# Changing a minibinder against a bacterial four-helix bundle

The target is a bacterial four-helix bundle protein, possibly one domain of a longer chain. Its binding site is mostly helical and mixes nonpolar side chains with charged and polar ones.

Target sequence: MSQFRFEKLDVWHKAIELAEAVYKVSANFPQREIYGLTSQIRRAVVSVSSNIAEGNGRPSNKEYIRFIEIAYASLMEVVSQLFIAQKLNFITEVQLVELKNQANDIARMLSGLRRSLQDR

Starting 94-residue minibinder: LFSPGPWSPEEREHLERGIQALERLIPLVAAAIRRLESRARAVERGAASGRLSPGEAERLRRLTRRDLRQARSDYALFLNMYAQLTRVREALAQ

Backbone model:
Amino acid sequence: MSQFRFEKLDVWHKAIELAEAVYKVSANFPQREIYGLTSQIRRAVVSVSSNIAEGNGRPSNKEYIRFIEIAYASLMEVVSQLFIAQKLNFITEVQLVELKNQANDIARMLSGLRRSLQDR
Amino acid sequence: LFSPGPWSPEEREHLERGIQALERLIPLVAAAIRRLESRARAVERGAASGRLSPGEAERLRRLTRRDLRQARSDYALFLNMYAQLTRVREALAQ
């Protein structure tokens, strides 16, 4: 019981920290991207945290697993968009590595949480 | 999001870090909303002055409205999370 709460809290707060970091770096994207990459990456990163929180309120593990899978897919979208941003020189390679490492940590936690829920 | 019960020091630390991250994130979302609102006004000025054709103005209105709805929804979500988590923190202090 408390181990699942710890795992959910850990991955959730890291998802919020990633959202903060993405909002900060995307604030410096060129204004021409306001409806494009800026909008898309912000939508994707918010979806990570919101799906973790939404799944936690579900009565069954199968329903929670579905939200965790959506969060994982959203996280992969964030990573893809970070690579695009770096290719376009909107962020540096150092920023890309830092954000990708944050995303990889979250991905490992989501995978672990999904496996734990499946074993029930 | 989080049920009551005995909380470990590690769980309390993660809760506090999440609350603090929300406290930093929420103003950034609010600033993004303000920028989109300013953009919406600029679109209307461009339409009125003739710098934007009617078709261009309508396209930009639709994109701005879409992104404002999303940003406002995200803002409300984070405020709700913040309110819930601060209630949990308060309950744990008692």
């Amino acid at each position: 019981m408390s181990q699942f709460r710890f795992e959910k809290l850990d991955v959730w707060h890291k998802a919020i920290e990633l959202a903060e970091a993405v909002y900060k770096v995307s604030a410096n994207f060129p204004q021409r991207e306001i409806y494009g990459l800026t909008s898309q990456i912000r939508r994707a990163v918010v979806s990570v945290s919101s799906n973790i929180a939404e799944g936690n309120g579900r009565p069954s593990n199968k329903e929670y697993i579905r939200f965790i899978e959506i969060a994982y897919a959203s996280l992969m979208e964030v990573v893809s968009q970070l690579f695009i941003a770096q290719k376009l020189n909107f962020i540096t390679e150092v920023q890309l590595v830092e954000l990708k490492n944050q995303a990889n940590d979250i991905a490992r936690m989501l995978s672990g949480l999904r496996r734990s829920l499946q074993d029930r | 999001l989080f049920s009551p019960g005995p909380w470990s020091p590690e769980e309390r630390e993660h809760l506090e870090r999440g609350i603090q991250a929300l406290e930093r994130l929420i103003p950034l979302v609010a600033a993004a909303i303000r920028r989109l609102e300013s953009r919406a006004r600029a679109v209307e000025r461009g339409a009125a002055s003739g710098r934007l054709s009617p078709g261009e103005a309508e396209r930009l209105r639709r994109l701005t409205r879409r992104d404002l709805r999303q940003a406002r929804s995200d803002y409300a979500l984070f405020l709700n999370m913040y309110a819930q988590l601060t209630r949990v923190r308060e309950a744990l202090a008692q």

All structures and effects on binding here are computed, reflecting how a model rates the predicted interface rather than any measurement.

## Step 1: Position 2

What happens on changing the binder's phenylalanine 2 to leucine, in its opening loop?

The score is about level, so the starting design remains the current lead. Phe2 rests against target Leu9 and Trp12, whereas leucine only grazes Asn56. Binder Leu1 picks up Leu9, perhaps compensating.

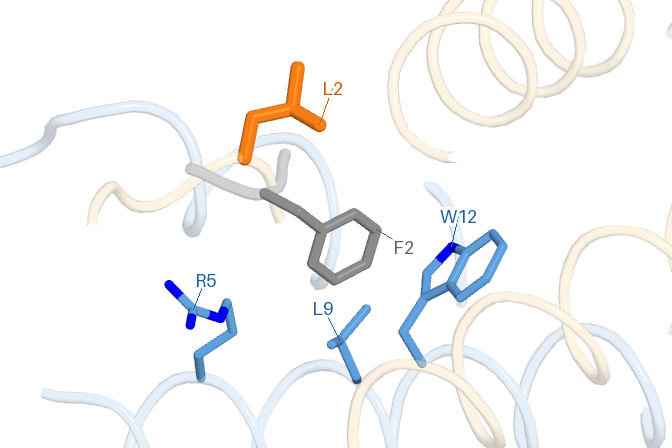
Phenylalanine 2 (gray) to leucine (orange), with target Arg5, Leu9 and Trp12 in blue. The close-ups each come from a single predicted structure, whose polar contacts are dashed; the discussion ignores those that don't recur across predictions.

## Step 2: Position 11

How does shortening glutamate 11 to aspartate, in the binder's first helix, affect the design?

It is predicted to bind better and becomes the current lead. Aspartate keeps the salt bridge to target Arg5 and packing against Leu9, though here it loses Phe6. Binder Leu1 and Leu28 gain contacts with target Lys8 and Glu20, respectively, so the benefit may be indirect.

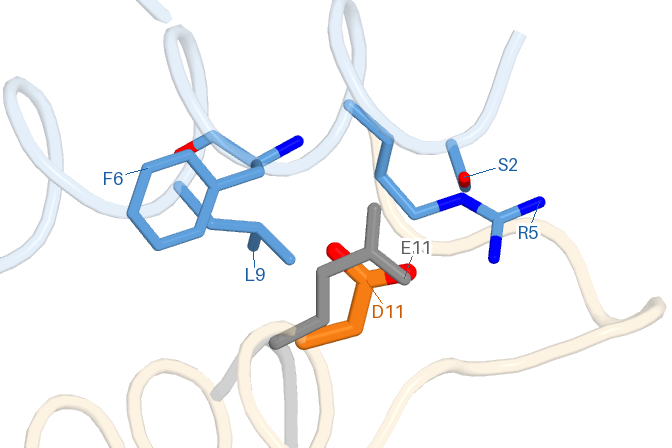
Glutamate 11 to aspartate, with target Arg5, Phe6 and Leu9.

## Step 3: Position 39

What follows from changing arginine 39 to isoleucine, further along that helix?

The modelled interface improves, and the change is kept. Both side chains only brush target Ile34 and Tyr35, but binder Arg35 now settles against Ile34. A compact, uncharged residue may suit this hydrophobic patch.

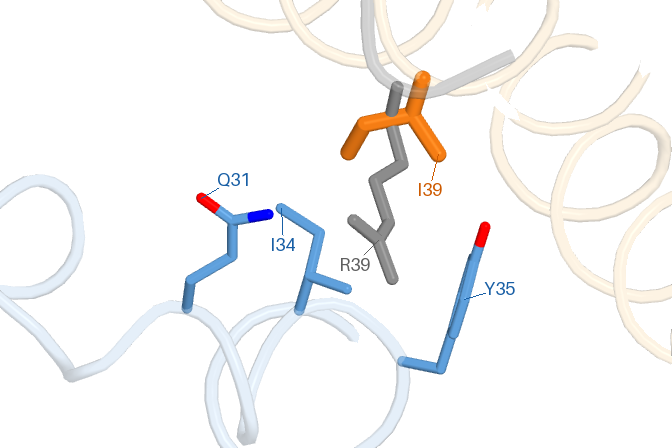
Arginine 39 to isoleucine, with target Gln31, Ile34 and Tyr35.

## Step 4: Position 63

In the binder's second helix, how does leucine 63 to arginine fare?

It scores far below the current lead and is dropped. Either residue lies against target Tyr35, so the contacts alone do not explain the fall. Partly burying a charge there may be costly.

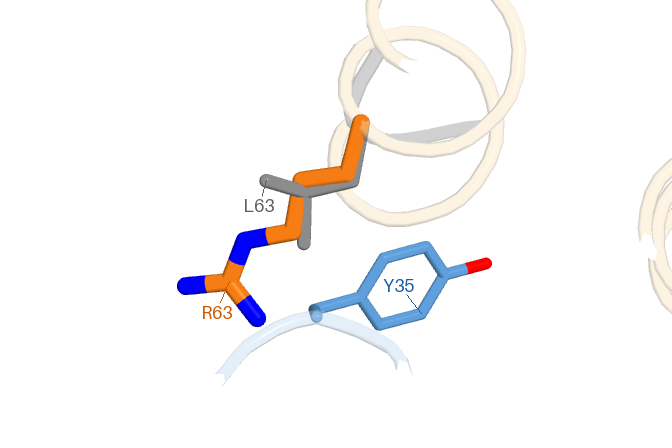
Leucine 63 to arginine, with target Tyr35.

## Step 5: Position 78

What does enlarging phenylalanine 78 to tryptophan do in the second helix?

Predicted binding is much worse, so phenylalanine stays. Tryptophan retains the contacts with target Ile16 and Val46 and adds Ser49. Despite that extra reach, its bulk or polar ring nitrogen may fit this nonpolar spot poorly.

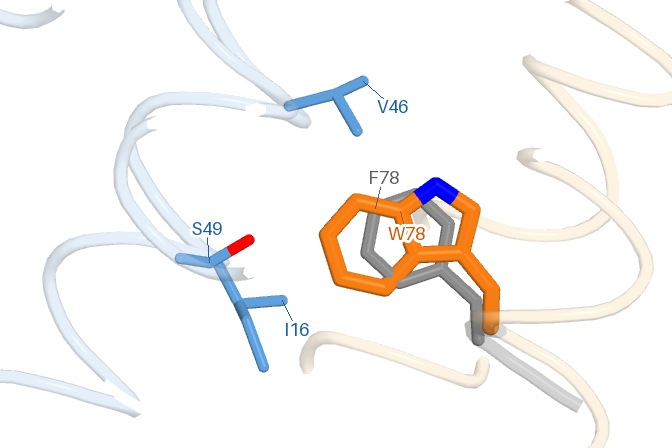
Phenylalanine 78 to tryptophan, with target Ile16, Val46 and Ser49.

## Step 6: Position 81

One turn along, what comes of methionine 81 to tyrosine?

The score hardly moves, and the current lead stands. Tyrosine meets target Trp12 as methionine does and also reaches Ala53, while binder Arg17 loses a hydrogen bond to target His13. There appears to be room for a ring here.

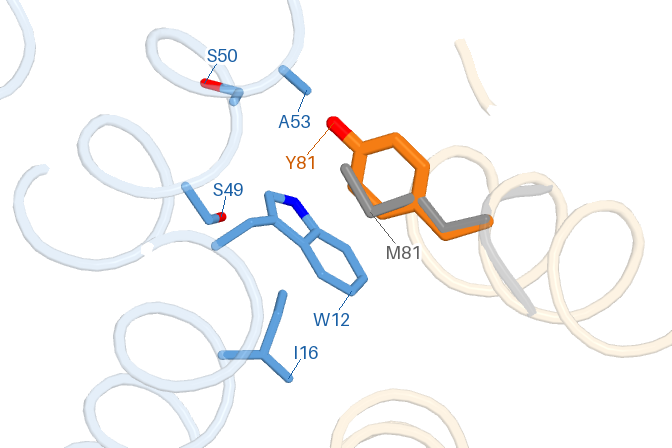
Methionine 81 to tyrosine, with target Trp12, Ser49 and Ala53.

## Step 7: Position 21

How does the design respond to alanine 21 to phenylalanine, in the first helix?

The modelled interface deteriorates sharply, and alanine is retained. Alanine nestles against target Ile16 and Glu17, while the ring contacts His13 and Glu17. Binder Arg17 also loses its salt bridge to Glu17, suggesting that the larger residue crowds its neighbors.

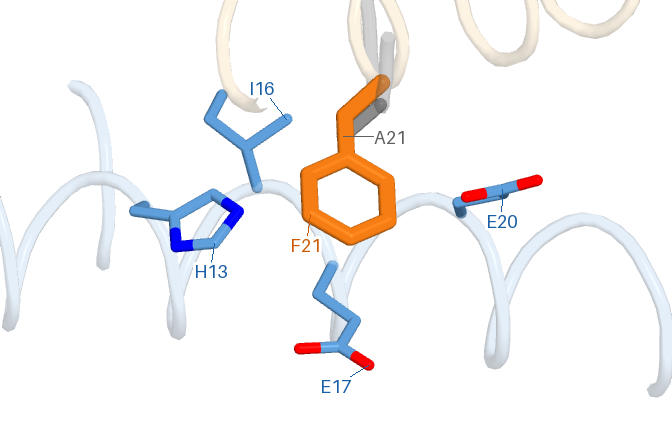
Alanine 21 to phenylalanine, with target His13, Ile16 and Glu17.

## Step 8: Position 35

What is the effect of arginine 35 to threonine, also in the first helix?

The variant is inferior by the score and is set aside. Arginine leans on target Ile34, but threonine, probably too short, merely skims Gln31. Binder Arg17 also loses its polar links to target His13 and Glu17.

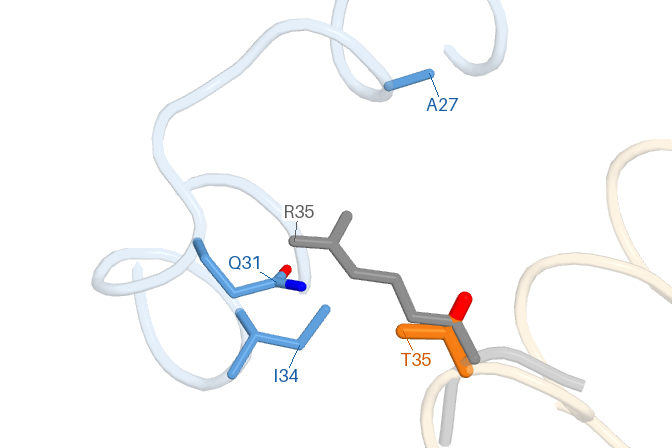
Arginine 35 to threonine, with target Ala27, Gln31 and Ile34.

## Step 9: Position 78

What happens when phenylalanine 78 to tyrosine adds a hydroxyl to the second helix?

The design is predicted to bind far worse and is discarded. The binder adopts a different pose, with the ring leaving target Ile16 and Val46 for Met76 and a hydrogen bond to Asn104. As with tryptophan, a larger, more polar ring seems ill suited to the original spot.

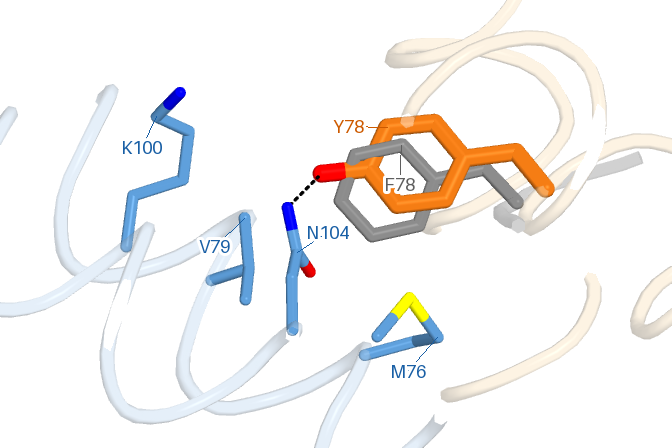
Phenylalanine 78 to tyrosine, with target Met76 and Asn104 and the earlier binder overlaid on the new pose.

## Step 10: Positions 67 and 85

How do aspartate 67 to glutamate and leucine 85 to alanine, both in the second helix, fare together?

The pair is superior by the score and enters the current lead. Glutamate preserves the hydrogen bond to target Ser39 and adds packing against Tyr35. Alanine gives up most of leucine's contact with target Trp12, which also loses binder Met81 but gains binder Phe2. Neither change is tested alone, so the credit cannot be assigned.

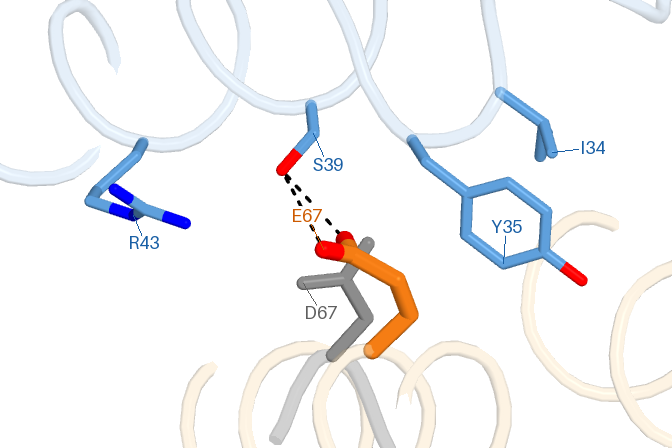
Aspartate 67 to glutamate, with target Tyr35 and Ser39.

## Step 11: Position 11

What if the first helix now reverts from aspartate 11 to glutamate?

Predicted binding is essentially unchanged, so aspartate stays. Both acids form a salt bridge with target Arg5, a hydrogen bond to the Phe6 backbone and packing with Leu9. Aspartate's earlier advantage may depend on the surrounding sequence.

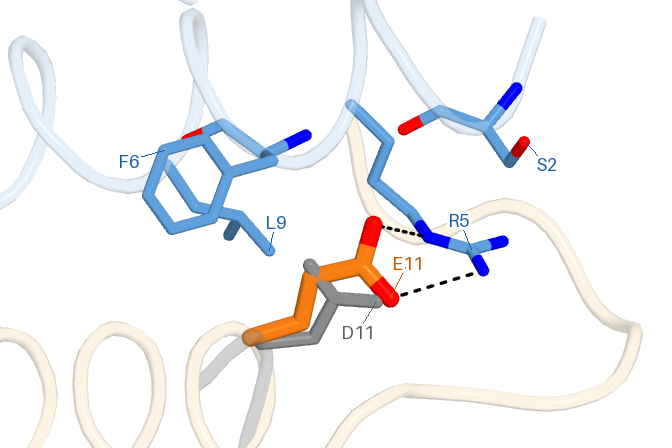
Aspartate 11 to glutamate, with target Arg5, Phe6 and Leu9.

## Step 12: Positions 25 and 35

What results from pairing leucine 25 to phenylalanine with arginine 35 to tyrosine in the first helix?

The variant roughly ties the current lead, and neither change is kept. Phenylalanine adds target Ile16 to leucine's contacts with Ala19, Glu20 and Tyr23. Tyrosine trades a hydrogen bond to the target's Ala27 backbone for one to Gln31 and rests on Ile34. Binder Phe78 loses Ile16 and Ala21 loses target Glu17, possibly offsetting these gains.

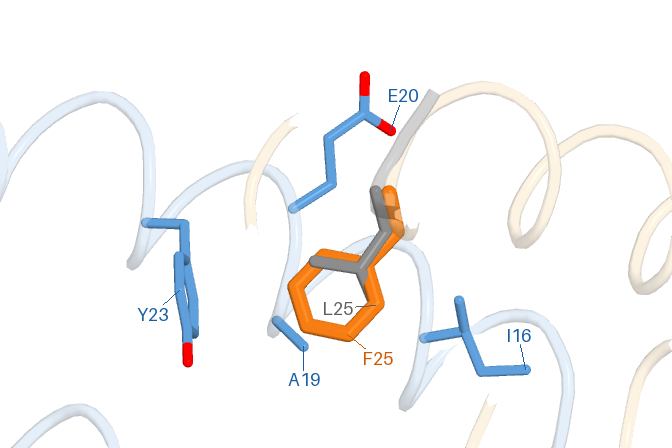
Leucine 25 to phenylalanine, with target Ile16, Ala19, Glu20 and Tyr23.

## Step 13: Position 2

Back in the opening loop, what does phenylalanine 2 to valine do?

It scores about the same and is not adopted. Valine makes no lasting contact, and both this position and binder Leu1 let go of target Leu9 and Trp12. As with leucine, the result suggests that packing at this tip contributes little.

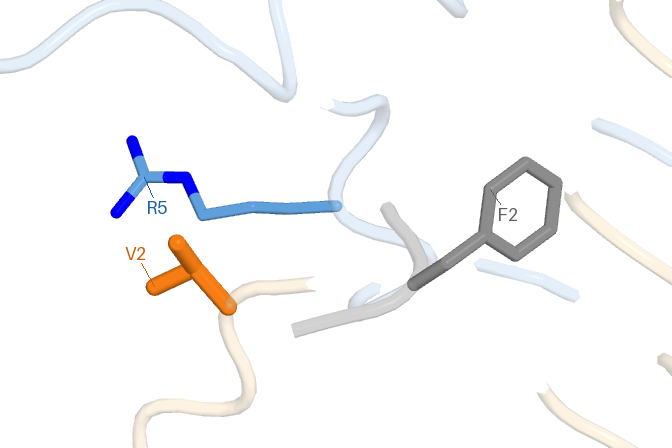
Phenylalanine 2 to valine, with target Arg5 and the earlier binder overlaid on the new pose.

## Step 14: Positions 17 and 60

How does arginine 17 to leucine in the first helix combine with leucine 60 to tryptophan in the second?

The modelled interface rates much as before, leaving the current lead in place. Position 17 still touches target His13 and position 60 still touches Tyr35, which may explain the tolerance for such different side chains.

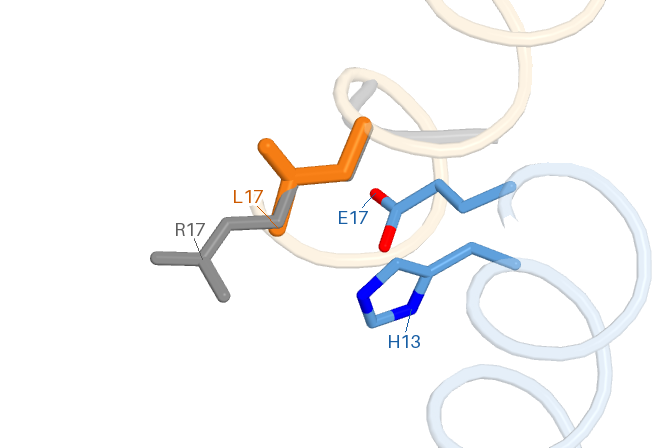
Arginine 17 to leucine, with target His13 and Glu17.

## Step 15: Position 70

What comes of glutamine 70 to valine in the second helix?

Predicted binding holds steady, and glutamine remains. Both residues make only glancing contact with target Arg43, so losing the polar amide probably costs little.

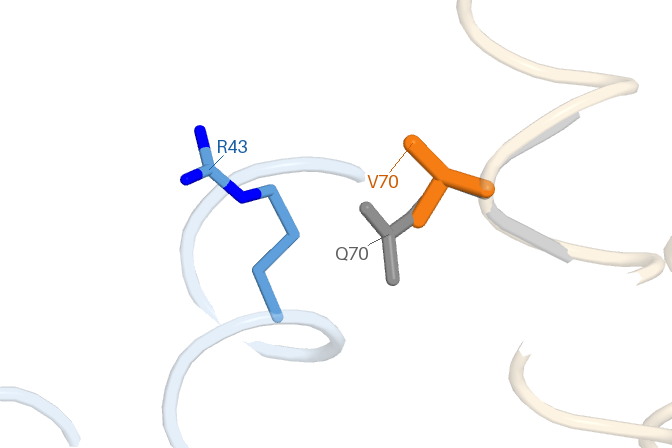
Glutamine 70 to valine, with target Arg43.

## Step 16: Position 4

How does proline 4 to isoleucine fare in the opening loop?

The two designs are comparable by the score, so proline stays. Its backbone hydrogen bond to target Arg5 gives way to a faint contact, while binder Glu10 gains packing against target Phe6, perhaps balancing the loss.

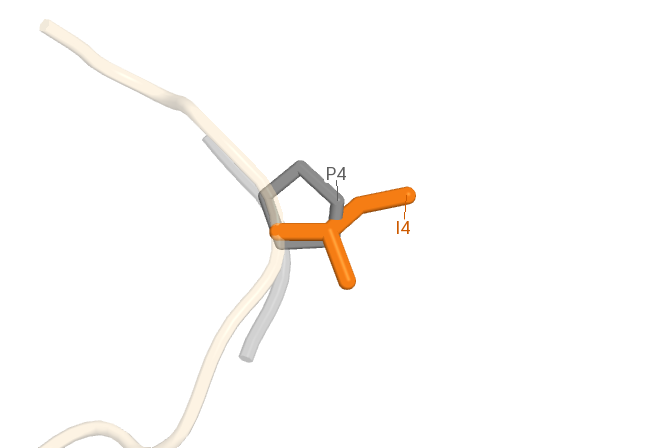
Proline 4 to isoleucine, with no target residue near enough to draw.

## The final design

The best design overall comes from step 10 and scores far above the start. It carries glutamate 11 to aspartate, arginine 39 to isoleucine, aspartate 67 to glutamate and leucine 85 to alanine.

Final sequence: LFSPGPWSPEDREHLERGIQALERLIPLVAAAIRRLESIARAVERGAASGRLSPGEAERLRRLTRRELRQARSDYALFLNMYAQATRVREALAQ

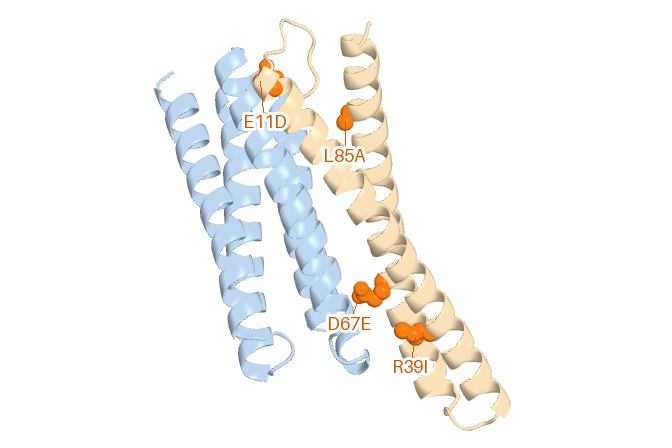
The final complex, with the target pale blue, the binder pale orange and the changed side chains as orange spheres.

## What this target wants from a binder

The predictions favor a closely fitted nonpolar center. Binder Phe78 meets target Ile16 and Val46, and a small Ala21 also sits against Ile16. Binder Leu22, Leu25, Leu28 and Val29 cover the target's stretch from Trp12 to Tyr23.

Around target Ile34 and Tyr35, they favor aliphatic residues at binder positions 39 and 63 and a long side chain at 35. Glutamate at 67, bonding to target Ser39, is favored in combination with alanine at 85. At the other end, an acid at binder position 11 pairs with target Arg5.

The changes to avoid, by these predictions, are a larger or more polar ring at 78, a bulky ring at 21, arginine at 63 and threonine at 35. Binder positions 2, 4, 70 and 81 tolerate the replacements tried, and extra contacts alone do not ensure better predicted binding.